# Fitting a Minibinder to a Pyridoxamine 5'-Phosphate Oxidase Family Protein

A surface that mixes charged loops with nonpolar side chains poses a chemical problem. A binder gains by covering the nonpolar groups, but it must compensate any polar group that it strips of water along the way. The target here, a pyridoxamine 5'-phosphate oxidase family protein, presented such a site, with aromatic and hydroxyl-bearing residues on its strands and a mixture of acidic and hydrophobic residues in the adjoining loops and helices.

Target sequence: MSRPARSPSDRSPSRSRPRRRSSAGASWVARVRVRLIEEGDSMDPKDLGTTAKEIIDANLYMVLGTADEKGLPWATPVYFAVSDDYREFFWVSSPEATHSRNIAARPQIGIVIFNSQVPIGTGQGVYMPAVAEEVADAGLEQALAIYSQRSLAHGGTVFTEEEVRDADPLHMYRATASGHSMLAKDGLPDHRIVVDLGG

Starting binder, a helical miniprotein of 79 residues: MTPIEQFFVLAEEFEATDSEEEKAEIEEEIVSIFADAVPPSNPGMTRADVRRKVKAAMKAFELGGLEDADAALRSVLGQ

Nothing described here was measured; all structures and outcomes were computed.

In the starting model, the binder met the target through helices 3 and 4. Each mutant was compared with its parent, meaning the best design available when that mutant was made.

## Helix 3 at the acidic loop

The R52K mutant was assessed against the parent, and its predicted binding was better. Binder Arg52, in helix 3, had formed a salt bridge with target Asp168 and rested against Glu162. Lysine kept the salt bridge but lay along target Asp168 and Pro169 instead.

Elsewhere, binder Ala56 replaced Ala72 against target Pro169, while binder Glu67 and Ala71 gained contact with target Trp74 and Glu96, respectively. The shorter cation may have let both helices settle more favorably without giving up the charge pair. R52K was carried forward.

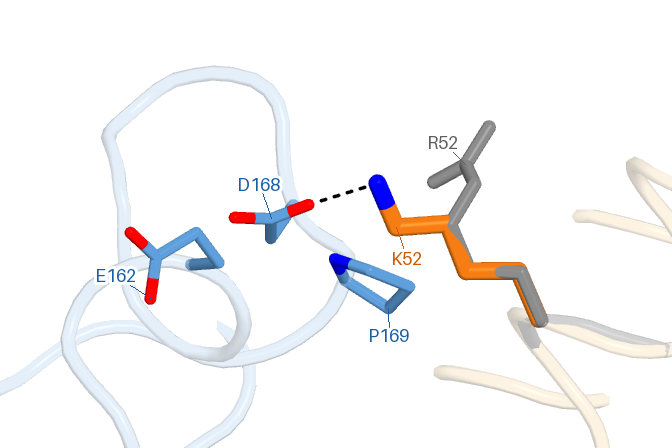
R52K, with the old binder laid onto the new pose, showing the old side chain in gray, the new one in orange, and target Glu162, Asp168 and Pro169 in blue. The close-ups each come from a single predicted structure, whose polar contacts are dashed; some don't hold up in repeat predictions, and the text doesn't count them.

## Helix 1 and the interface rim

With E15Y, the binder was predicted to grip the target less well. Position 15 lay in helix 1, where neither glutamate nor tyrosine made a lasting contact with the target. The contacts did not explain the loss, and Glu15 stayed.

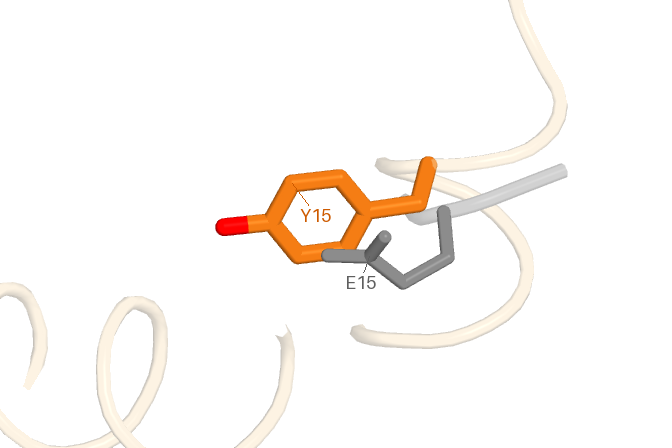
E15Y, with no target residue near enough to be drawn.

The E62K substitution weakened the computed binding. Binder Glu62, in helix 3, had formed a hydrogen bond with target Thr157, whereas lysine only grazed target Tyr61, Gly155 and Thr157. Binder Glu67 also lost its packing against target Trp74, as did binder Ala71 against target Ala97. A lysine ammonium group cannot accept a hydrogen bond as a carboxylate does, which may have mattered in this parent. The substitution was dropped.

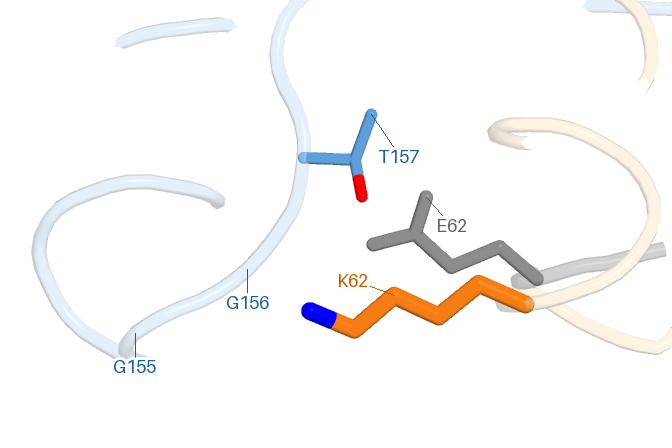
E62K beside target Gly155, Gly156 and Thr157.

## Helices 3 and 4 against the strands and nearby loops

E67N was expected to give a far worse binder. In the parent, Glu67 of helix 4 formed hydrogen bonds with target Trp74 and Thr76 and lay against Trp74 and Ala97. Asparagine is shorter and uncharged, so it may have been unable to serve these partners. The mutant could not be placed reliably on the target, however, and its contacts remained unknown. Glu67 was retained.

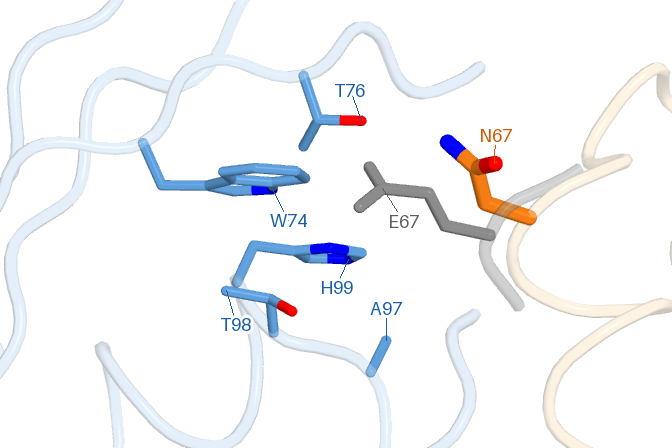
E67N with target Trp74, Thr76, Ala97, Thr98 and His99.

When the A60M mutant was compared with the parent, its modelled binding was stronger. Binder Ala60, in helix 3, had scarcely reached target Leu170, but methionine settled against both Leu170 and Val92. Its flexible, nonpolar side chain probably filled space that a methyl group left open, burying hydrophobic surface at little cost. A60M joined R52K in the parent.

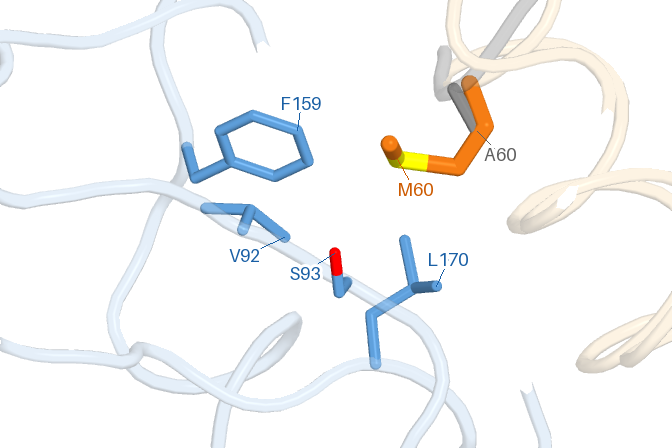
A60M among target Val92, Ser93, Phe159 and Leu170.

With A71S, the predicted hold on the target was weaker. Alanine and serine at this helix 4 position both lay against target Glu96 and Ala97, so the contacts alone gave no explanation. The added hydroxyl gained no hydrogen bond to the target and may have been costly to take out of water; serine also favors helices less than alanine does. Ala71 was kept.

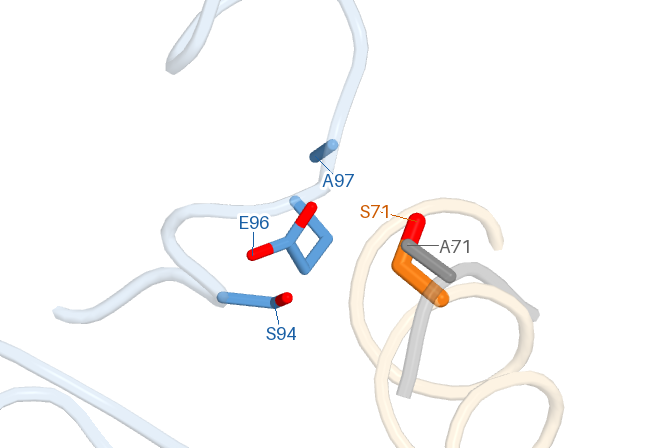
A71S near target Ser94, Glu96 and Ala97.

E67F made the computed binding much worse. Binder Glu67 formed a hydrogen bond with target Thr76 in this parent, while phenylalanine merely brushed target Trp74. The binder shifted, losing the contact of its Lys52 with target Pro169 and of its Ala71 with target Ala97. Since both a small amide and a large nonpolar ring fared badly, the position appeared to need the reach and polar chemistry of glutamate. The parent was unchanged.

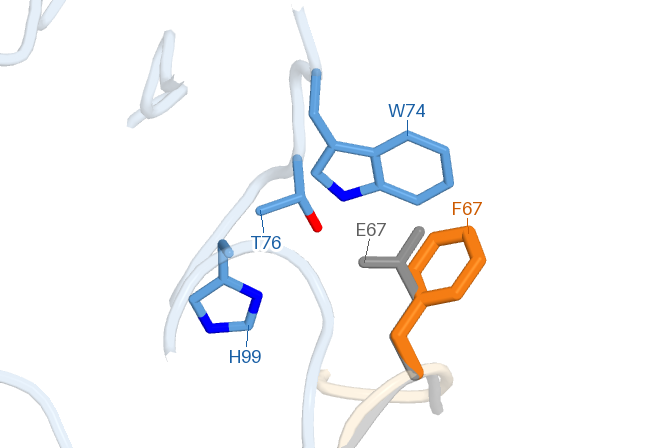
E67F with target Trp74, Thr76 and His99.

K53Y was predicted to give a far better binder. Binder Lys53, in helix 3, had formed a salt bridge with target Glu96 and leaned on Pro169. Tyrosine gave up the salt bridge and kept the proline contact.

Aromatic rings often pack well against proline, whose ring hydrogens interact favorably with the aromatic face. An exposed salt bridge, by contrast, may contribute little because water competes for both charges. Better packing on target Pro169 was therefore a plausible cause, although no new partner appeared to account for so large a gain. The parent became R52K/K53Y/A60M.

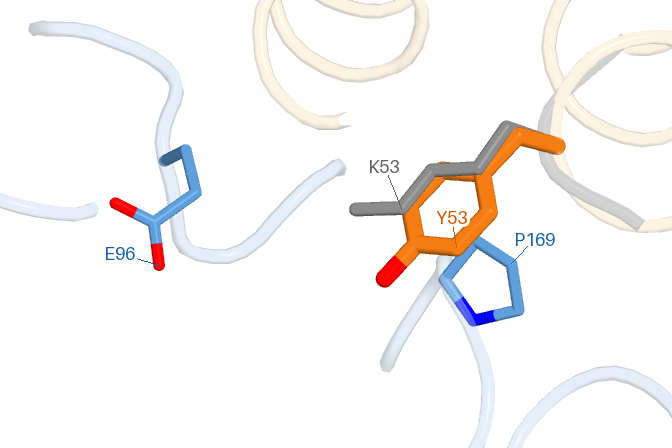
K53Y beside target Glu96 and Pro169.

The D68E mutant was set against this new parent, and its predicted binding was far worse. Binder Asp68, in helix 4, had nestled against target Ser93, with hydrogen bonds to that residue and to the backbone of Ser94. Glutamate kept the Ser93 contacts but exchanged the backbone bond for packing and a hydrogen bond with target His99. Binder Glu67 also gained a bond to the backbone of target Thr98.

The charge was unchanged, so the extra methylene group probably carried the carboxylate beyond its best position. New hydrogen bonds need not make up for one that was well placed. Asp68 stayed.

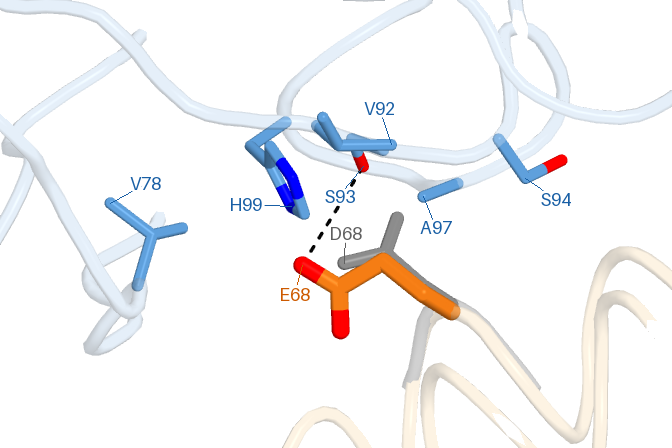
D68E with nearby target residues, including Ser93, Ser94 and His99.

## Helix 3 beside target Phe159

With K59S, the binder was expected to grip the target less firmly. Binder Lys59 had used its whole side chain, lying across target Thr157 and Phe159 while forming a hydrogen bond to the backbone of Val158 and a salt bridge with Glu163. Serine maintained no contact with the target, and the binder adopted a different pose. The small side chain presumably lacked both the length and the charge for this role, and it was not adopted.

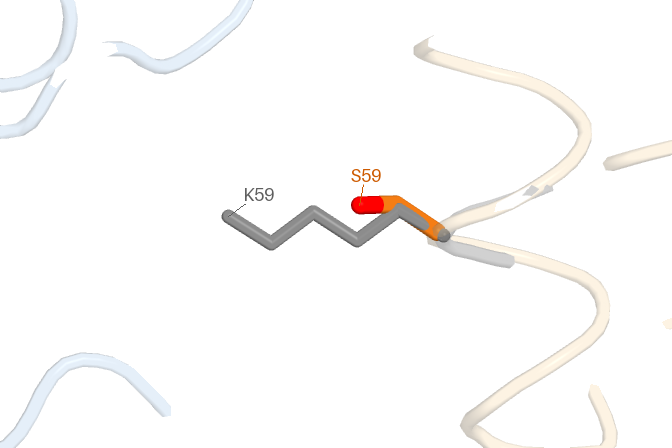
K59S, with the old binder laid onto the new pose and no target residue close enough to be drawn.

A56L greatly weakened the modelled binding. Binder Ala56 had fitted against target Pro169 and Leu170, and leucine reached Phe159 and Glu163 as well. The pose shifted, however. Binder Lys52 lost its packing against target Asp168 and Pro169, and binder Glu67 lost its hydrogen bond to target Thr76.

In exchange, binder Lys52 bonded to the backbone of target Glu162 and binder Met60 met target Phe159, but these gains did not compensate. Leucine probably acted as a wedge in a space suited to a methyl group. Ala56 was retained.

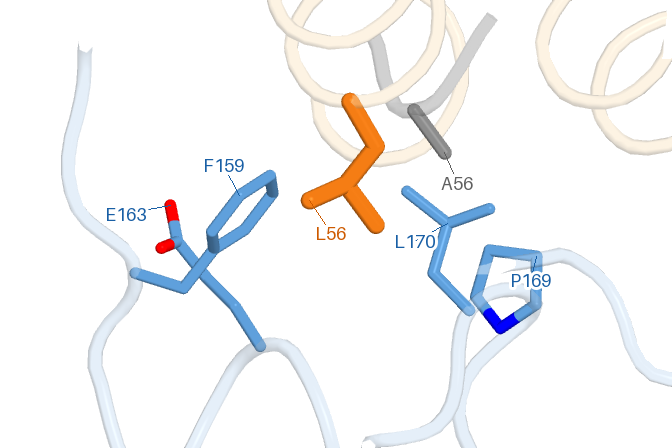
A56L among target Phe159, Glu163, Pro169 and Leu170.

L63I was probably a neutral change for predicted binding. Both side chains lay against target Tyr79, Thr157 and Phe159, and the binder backbone at this position kept its hydrogen bond to target Tyr61. This patch seemed to accept either branching pattern in a nonpolar residue of the same size. The parent kept Leu63.

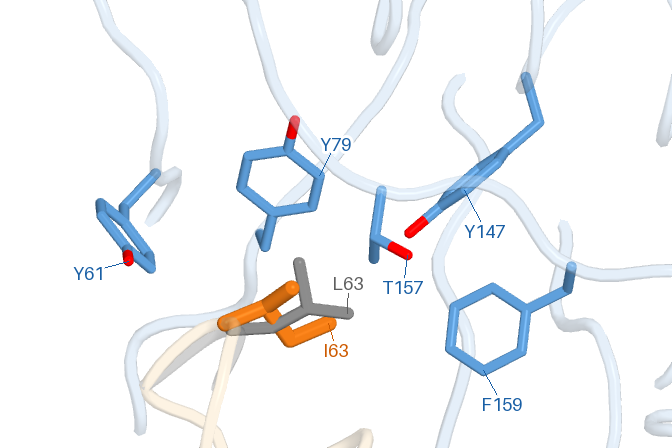
L63I with target Tyr61, Tyr79, Tyr147, Thr157 and Phe159.

## The rim and the surface beyond it

The F61Y mutant was weighed against the parent, and its computed binding was about equivalent. Neither binder Phe61 nor its replacement engaged the target consistently, despite lying in helix 3. The added hydroxyl apparently had little to act on, and it was not carried forward.

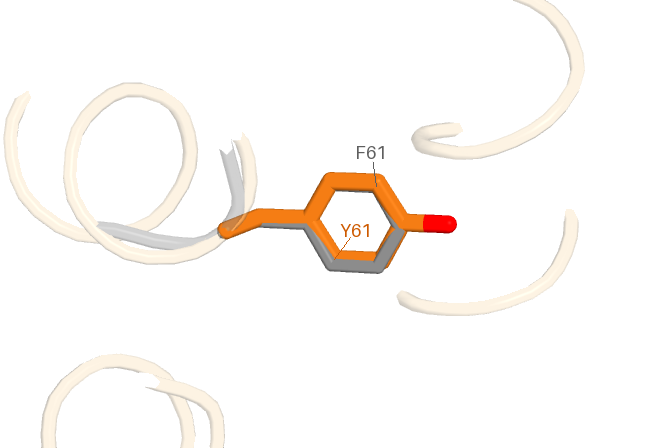
F61Y in the binder, with no target residue within drawing range.

With E62K, now made in the R52K/K53Y/A60M parent, the predicted grip was about the same. Glutamate and lysine alike only skimmed target Thr157. The earlier parent had a hydrogen bond to lose at this position and the present one did not, which may explain why the same substitution had different effects. Glu62 remained.

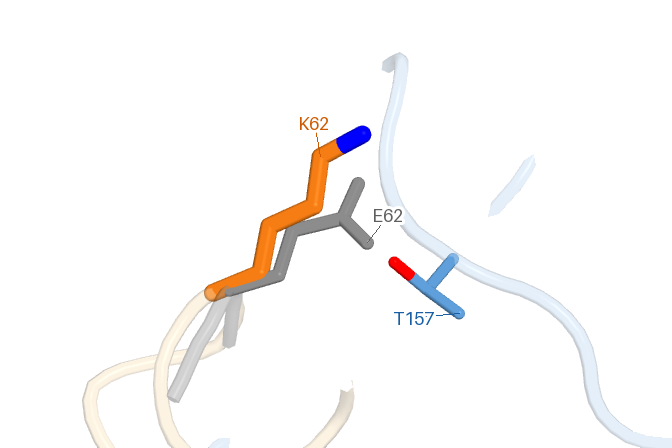
E62K next to target Thr157.

E62L made no appreciable difference to the modelled binding. Leucine lost even the glancing contact that binder Glu62 had with target Thr157, supporting the inference that this side chain contributed little in the current parent. It was not kept.

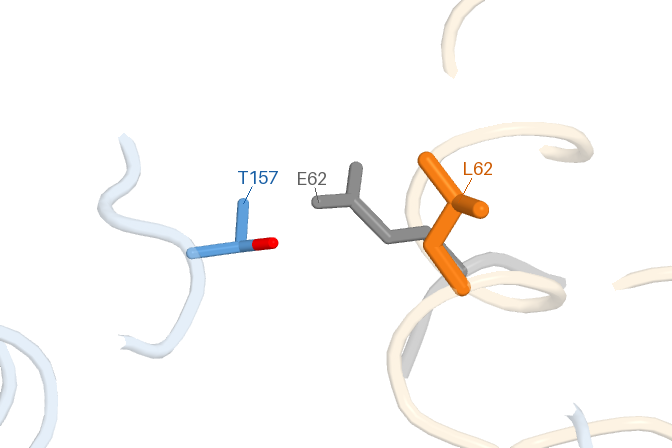
E62L with target Thr157.

E15Y, repeated in this parent, was expected to be roughly neutral for binding. Once again, neither residue in helix 1 held any contact with the target, so the contacts could not explain why the outcome differed from the earlier one. Glu15 was left in place.

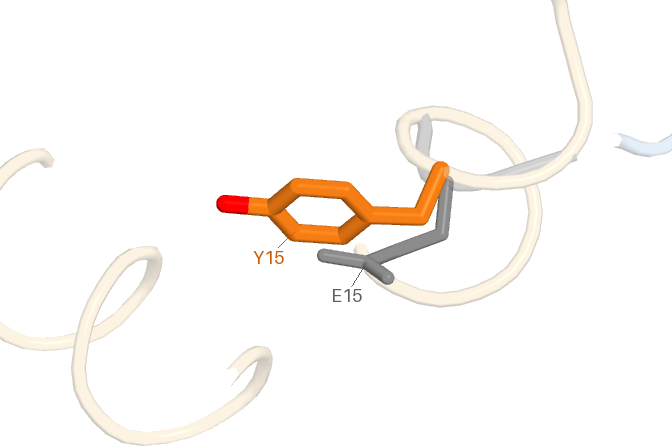
E15Y, with the old binder laid onto the new pose and no target residue near enough to show.

## The lysines of helix 3

The K52W mutant was compared with the parent, and its predicted binding was far worse. Binder Lys52 had formed a salt bridge with target Asp168, although it lay near the like charge of target Arg165. Tryptophan preserved the packing against target Asp168 and Pro169 and added Glu163, but it offered Asp168 only a neutral hydrogen bond. Binder Glu67 gained a bond to the backbone of target Thr98.

Taken with the advantage of lysine over arginine, this result suggested a preference for a side chain that was both positive and slender. Lys52 was retained.

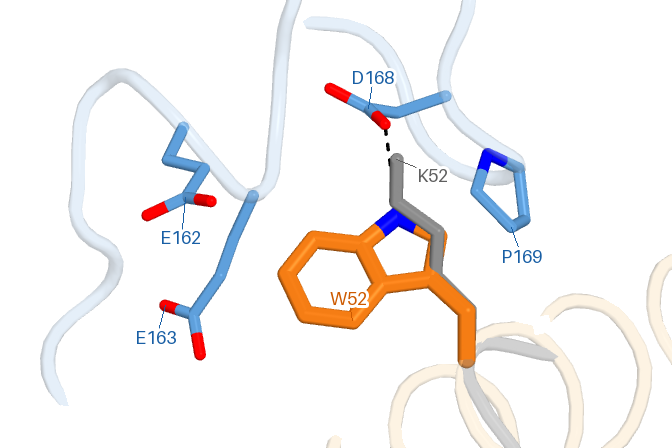
K52W, with the old binder laid onto the new pose, beside target Glu162, Glu163, Asp168 and Pro169.

With K59V, the binder was predicted to hold the target less well. Valine still touched target Phe159, but it lost lysine's contact with target Thr157, the hydrogen bond to the Val158 backbone and the salt bridge with Glu163. As with serine, a short, uncharged side chain seemed unable to replace a long one with a charged tip. The parent kept Lys59.

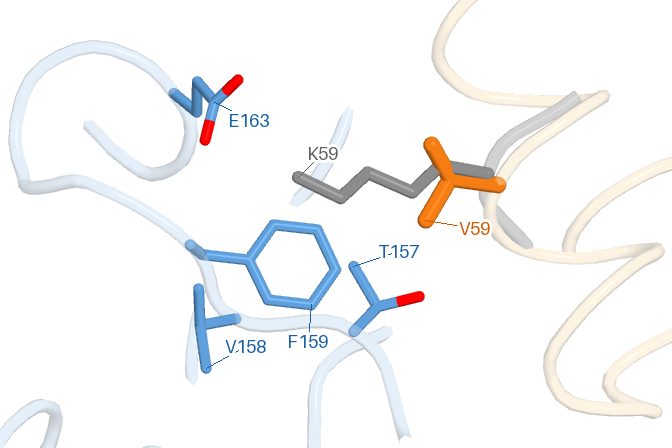
K59V with target Thr157, Val158, Phe159 and Glu163.

## The whole interface

The best design in the series was R52K/K53Y/A60M. It was predicted to bind far better than the starting design, and its interface was modelled with confidence.

Final binder sequence: MTPIEQFFVLAEEFEATDSEEEKAEIEEEIVSIFADAVPPSNPGMTRADVRKYVKAAMKMFELGGLEDADAALRSVLGQ

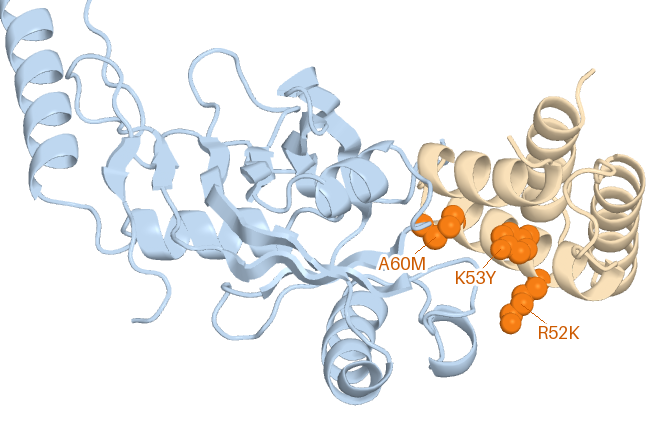
The final complex, with the target in pale blue, the binder in pale orange and the side chains of R52K/K53Y/A60M as orange spheres.

On binder helix 3, the predictions favored lysines at positions 52 and 59, paired with target Asp168 and Glu163, together with packing residues matched to the available space. These were an aromatic Tyr53 against target Pro169, a small Ala56 against Pro169 and Leu170, a longer Met60 against Val92 and Leu170, and leucine or isoleucine at position 63 against Tyr79, Thr157 and Phe159.

On binder helix 4, they favored acidic residues of particular lengths: Glu67 to reach target Thr76, and Asp68 to bond with target Ser93 and the Ser94 backbone. Alanine was preferred to serine at position 71. Binder positions 15, 61 and 62 offered no gain with the residues tried.

The predictions weighed most heavily against added bulk at position 56, tryptophan at position 52, replacement of Glu67 and lengthening of Asp68, and they also disfavored short, uncharged residues at position 59. A larger side chain was favored where there appeared to be room for it, but extra contacts alone did not ensure better predicted binding.